Side-chain recognition between a nanobody and an acyl carrier protein

The target was an acyl carrier protein from Bacillota: MSMFDRIVEYASRQLEIPAEEITRDTTFESLGVDSLDIVEMTMDFEAELGVELDMEGAKISTFGELADYIDERLS

The starting design was a 117-residue nanobody: QLQLVESGGGLVQAGGSMRLSCAASGSTDDYITGWHRQAPGKQRELVAAIKDEETYYDDSVKGRFTISRDNTKNTVYLQMNSLKVEDTAVYYCARRIEEYGRIYAYWGQGTQVTVSS

In silico complex, binder last:
């Protein structure tokens, strides 16, 4: 399961956003996802993956950008 | 039933310190709590957040503000040190709470922090 697929699953479960509304280019703003949501998502992935994700990426605008950011930190 | 009670705001001189409190009633909570602020004419911005052992701070407040939690009181604190006039804003706490199988975002009513020179 790709990191993008994991993020979509999270958003569907925790933020109640239909998975079919989310593409890699979909912006968080367009779906009403705010900074607190993004910070919480990042913290949950840190705990799940056992890694430290620097919050410098908090200015990420799209679901694809978040996925790519996390993948870079895992490599 | 969840209620968020914010307290601790007021007037303080630049360079001073203040502690804000966000107390929740009635529920156990494993979700994030965040402090936001909104200065006149500006957009509300996330200042600090805490979940379990993880914390987040906006760059404008790193080193000056500390967020912490006391689980015995269901209370999240924002300790603000070395306050500047530009920290003047209404401060809001927000929490996510699970009720009846759904997750809700709750906001406090806000507390004014005014930093005078």

All structures and binding effects here were computed, and experiments might show something different. Residues are numbered sequentially along each chain, rather than by an antibody scheme.

The nanobody sat against a helical stretch of the target that mixed hydrophobic and acidic side chains. Binder I32 in CDR1, Y56 in CDR2 and framework residues H36 and L46 together covered target L36 and V39. Binder K51 formed salt bridges with target E40 and D44, as did binder R96 with target D37. Binder E54 rested on target M43, close to target E46.

1. The binder was changed by Y56V+I103S, and predicted binding was impaired. Binder Y56 had lain against target V39, while I103 in CDR3 had grazed target Q14 and E16. The candidate could not be placed reliably, so its contacts were unknown. Loss of the aromatic ring may have mattered, but neither swap was tested alone.

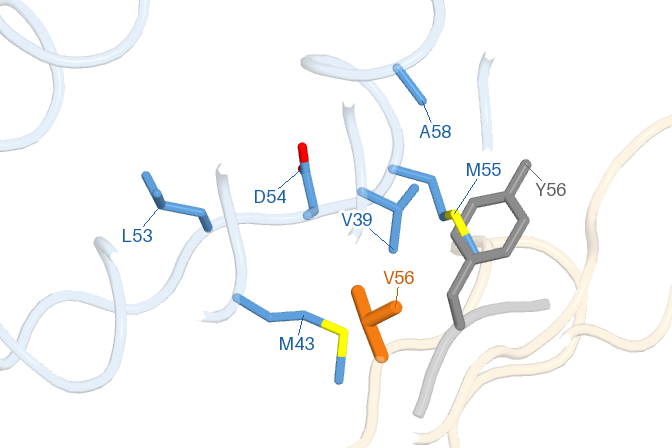
Y56V is shown near target V39 and M43, with the old side chain gray, the new one orange and target residues blue. Here and below, any dashes link polar atoms that lie close in one sampled model; only those that persist from model to model count as bonds in the text.

2. For K51S+T55I, predicted binding was far lower than for the starting design. Binder K51 had paired with target E40 and D44, whereas T55 had only brushed target M43. No dependable pose emerged. Serine is short and uncharged, which made lost salt bridges a plausible cause, although T55I may have contributed.

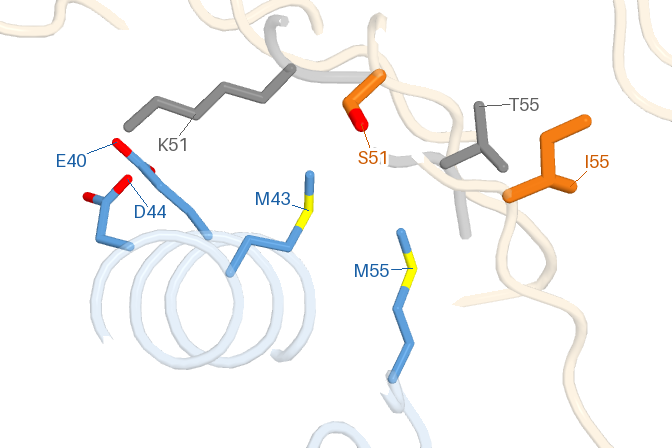
K51S+T55I is shown with target E40, M43 and D44.

3. In silico, the affinity of the E54D candidate was on par with that of the starting design. Aspartate, like glutamate, touched target M43 and held a negative charge near target E46, so shortening the side chain presumably left the repulsion in place. The swap was not kept.

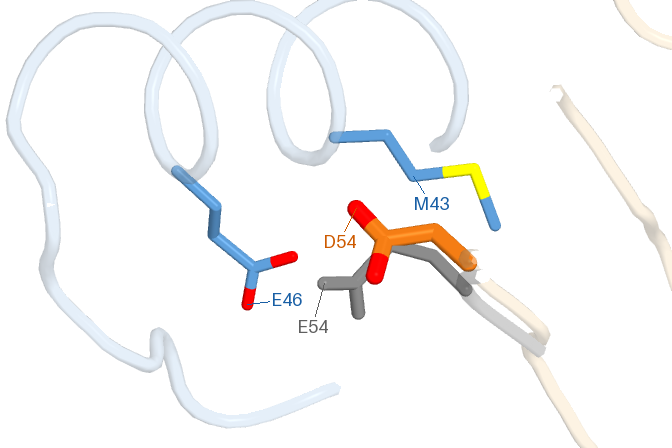
E54D is shown with target M43 and E46.

4. For the E54R candidate, the computed strength of binding grew. Arginine kept the contact with target M43, extended along E46 and A47, and formed a salt bridge with E46. Turning repulsion into attraction at this CDR2 position probably accounted for the gain. This became the best design so far.

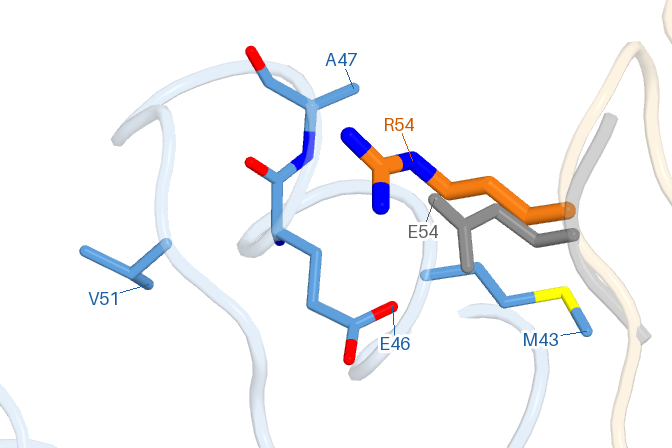
E54R is shown with target M43, E46 and A47.

5. The predicted effect of adding R96K+I103R was positive. Binder K96 retained the salt bridge to target D37, added one to D34 and touched L36. Where isoleucine had made only glancing contact, binder R103 lay against target L15, formed a backbone hydrogen bond with E16 and paired with D37 and E40. Both CDR3 swaps appeared to suit the acidic surface, and both were carried forward with E54R.

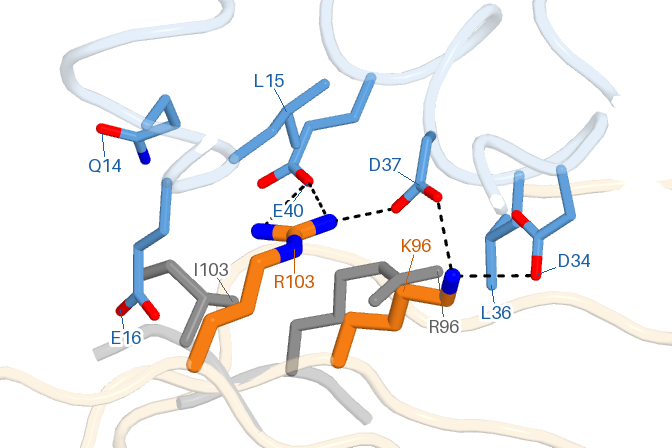
R96K+I103R is shown with target L15, E16, D34, D37 and E40.

6. The swaps Y31K+A49L were followed by a large impairment of modelled binding relative to candidate 5. Binder Y31 had skimmed target E40, and lysine found no lasting partner. Binder L49 pressed on target L36, V39 and M43, which alanine had scarcely reached. However, binder I32 lost target V39, and binder K62 lost its salt bridge to target E56. Leucine may have crowded the interface, though its effect was not isolated.

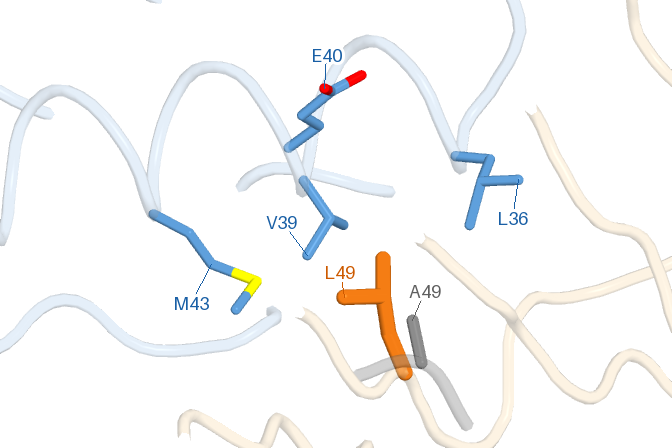
A49L is shown with target L36, V39 and M43.

7. For K51R+K96R, computed binding was much lower than for the best design so far. Both arginines kept the salt bridges of the lysines they replaced. Yet binder position 51 no longer nestled against target E40, position 96 left target L36, and binder R103 lost its backbone hydrogen bond to target E16. Charge was conserved, which suggested that side-chain shape also mattered.

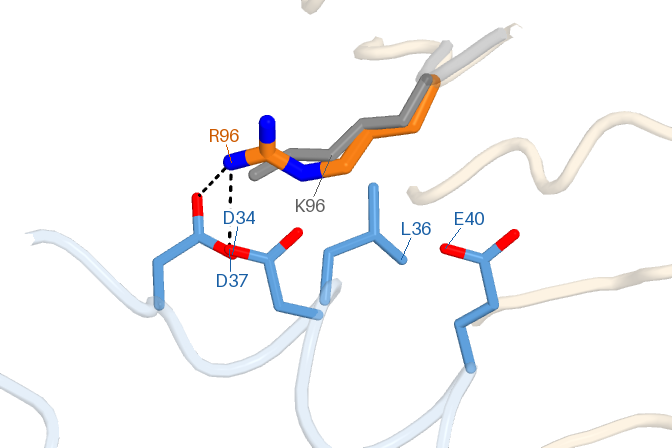
K96R is shown with target D34, L36 and D37.

8. In silico, the affinity of the I32L+R102Y candidate declined relative to candidate 5. Binder L32 still touched target L36 and E40 but missed V39, while position 102 only grazed target E16 with either side chain. The different branching of leucine may have fitted less well, or removing a positive charge may have weakened attraction to the acidic target.

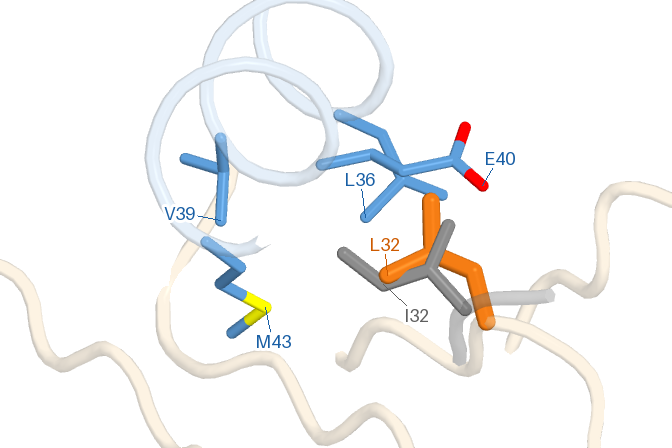
I32L is shown with target L36, V39 and E40.

9. For the K51R+E98H candidate, the predicted strength of binding grew beyond that of candidate 5. Binder R51 made the same contacts as lysine, with target E40 and D44. In CDR3, E98 had lacked a steady partner, whereas histidine hydrogen-bonded to the backbone of target R13 and leaned on Q14. Binder R103 also settled against target E16. The new contacts pointed to histidine as the likelier contributor, and both swaps entered the best design so far.

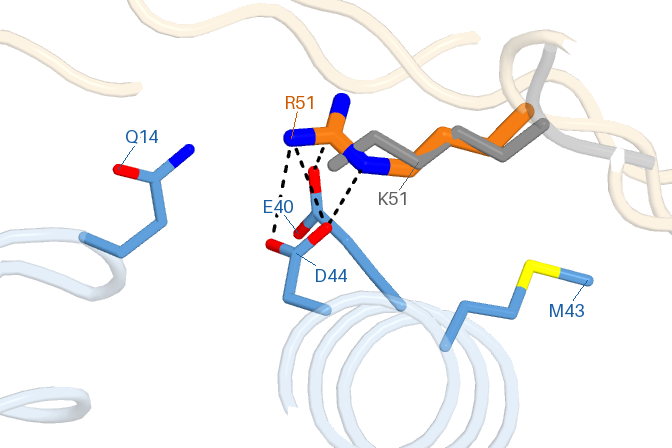
K51R is shown with target E40, M43 and D44.

10. The modelled effect of G34T on binding was strongly negative. Threonine in CDR1 made firm contact with target L36, which glycine had hardly touched, but binder L46 lost its hold on target S35 and L36. The absence of a side chain had probably left room for the target helix to sit against the framework.

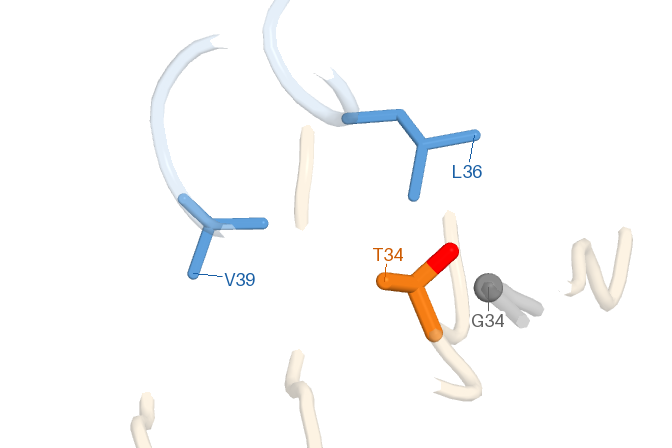
G34T is shown with target L36 and V39.

11. The best design so far was changed by the reversal H98E, and predicted binding was greatly impaired. Glutamate lost the hydrogen bond to target R13 and barely reached Q14, while binder R103 ceased to lie against target E16. This single swap isolated the value of histidine and suggested that K51R had not driven the gain in candidate 9.

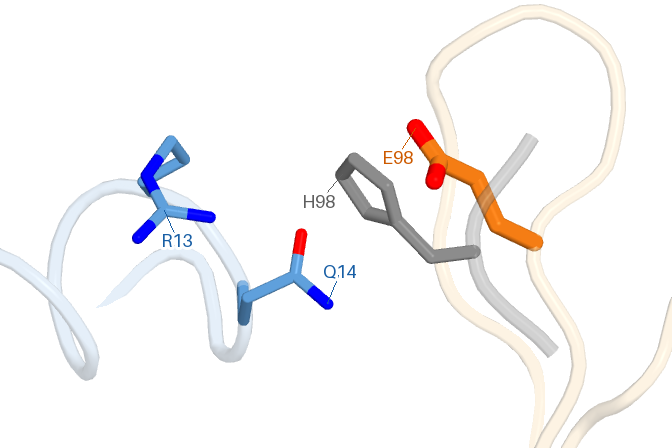
H98E is shown with target R13 and Q14.

12. For R103K, expected binding was far lower than for candidate 9. Lysine preserved the contact with target L15, the backbone hydrogen bond to E16 and the salt bridge to D37, but lost the bridge to E40 and the packing against E16. The broad guanidinium group of arginine apparently spanned the neighboring acids in a way that the amino group of lysine did not.

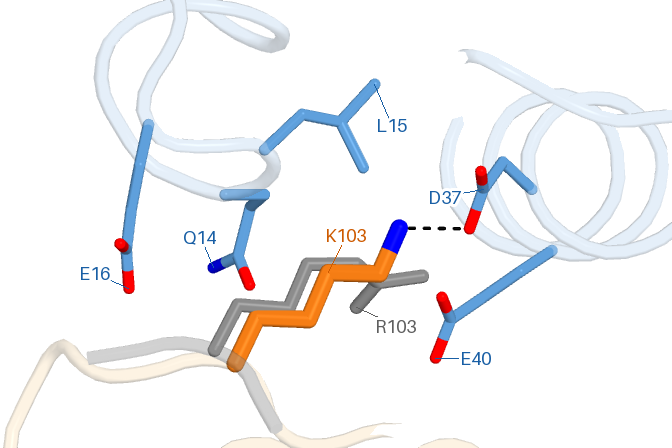
R103K is shown with target L15, E16, D37 and E40.

13. In silico, the affinity of the K96R+R103P candidate fell far below that of the best design so far. Binder R96 still paired with target D34 and D37 but lost the close packing of lysine. Proline, which has neither a charge nor a backbone NH, touched target Q14 and L15 but gave up the bonds to E16, D37 and E40. These losses probably contributed, given the result for R103K.

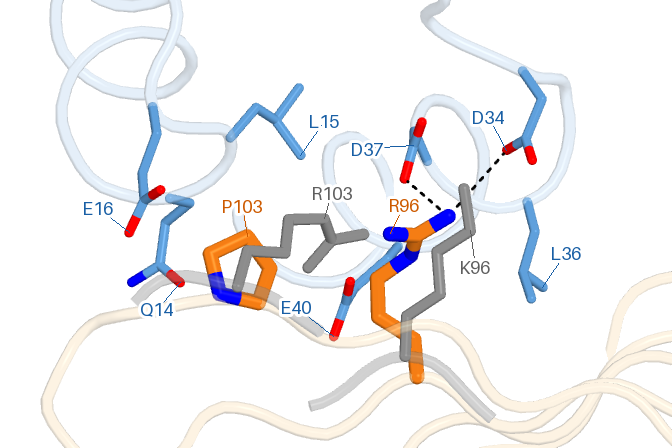
K96R+R103P is shown with target Q14, L15, D34, D37 and E40.

14. For the I32A+K96N candidate, the computed strength of binding shrank. Binder A32 gained a backbone hydrogen bond to target E40 but no longer reached L36 or V39. Binder N96 replaced the salt bridges to target D34 and D37 with hydrogen bonds, and binder R103 loosened from target L15 and E16. Reduced hydrophobic contact and lost charge pairing could each have played a part.

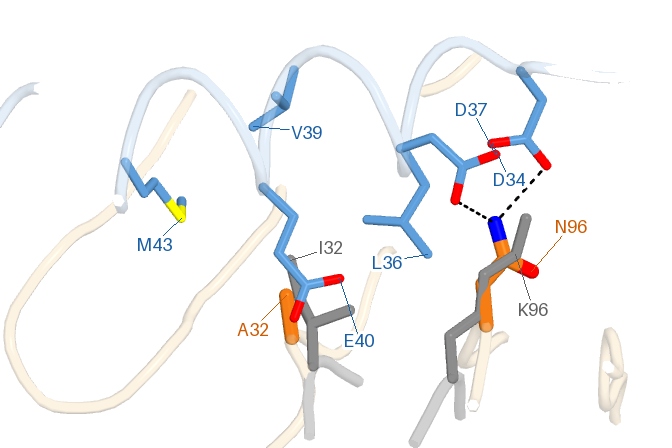
I32A+K96N is shown with target D34, L36, D37, V39 and E40.

15. The predicted effect of R54Q on binding was negative relative to candidate 9. Glutamine hydrogen-bonded to target E46 and the backbone of M43, but the salt bridge to E46 and the contact with A47 were gone. Together with the results for glutamate and aspartate, this suggested a preference for a long, positively charged side chain.

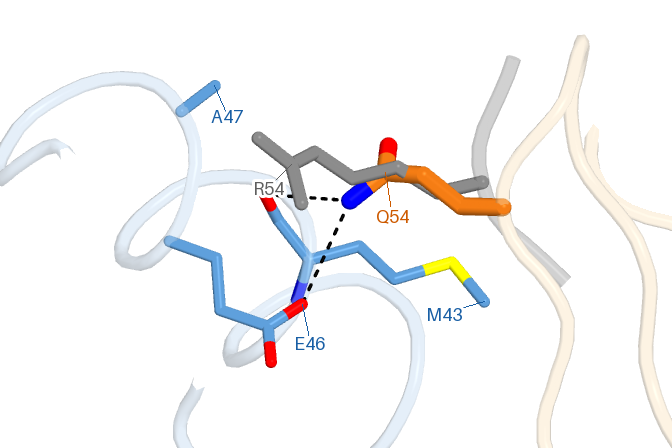
R54Q is shown with target M43, E46 and A47.

16. The swaps K96R+R103S were followed by a severe impairment of predicted binding against the best design so far. Binder R96 kept only the salt bridge to target D37, and binder S103 merely skimmed target Q14 and E16. CDR3 thus lost much of its pairing with the target's acids, the likely reason for the decline.

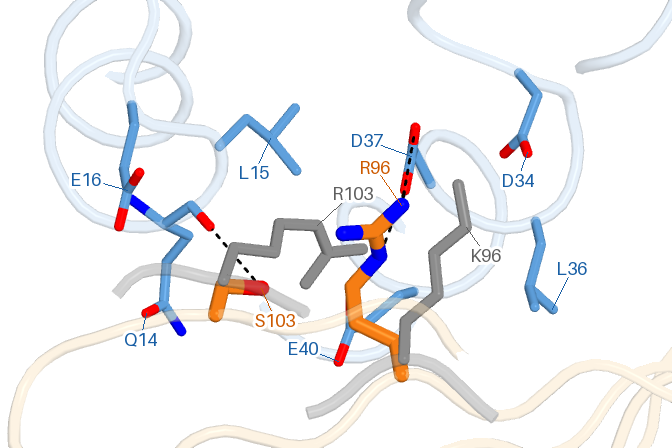
K96R+R103S is shown with target Q14, E16, D34, D37 and E40.

The best design overall was candidate 9, which carried K51R+E54R+R96K+E98H+I103R and was predicted to bind far better than the starting design: QLQLVESGGGLVQAGGSMRLSCAASGSTDDYITGWHRQAPGKQRELVAAIRDERTYYDDSVKGRFTISRDNTKNTVYLQMNSLKVEDTAVYYCARKIHEYGRRYAYWGQGTQVTVSS

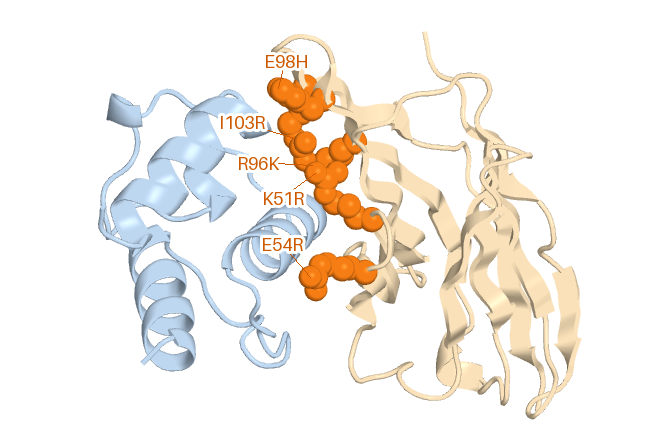
The final complex is shown with the target pale blue, the binder pale orange and the side chains of K51R+E54R+R96K+E98H+I103R as orange spheres.

The predictions favored a binder that surrounded the target's hydrophobic patch with well-placed positive charges. These were arginine at binder position 54 for target E46, arginine rather than lysine at 103 for target D37 and E40, and a basic residue at 51 for target E40 and D44. Lysine at binder position 96 suited target D34 and D37, although that position was never varied alone. Histidine at 98 extended the interface to target R13 and Q14.

Over target L36 and V39, the predictions favored keeping binder I32, L46 and Y56 for hydrophobic contact, with glycine at 34 and, less certainly, alanine at 49 to leave room. They disfavored extra bulk at those small positions, acidic residues at 54 or 98, and short or neutral replacements for the side chains that paired with the target's acids.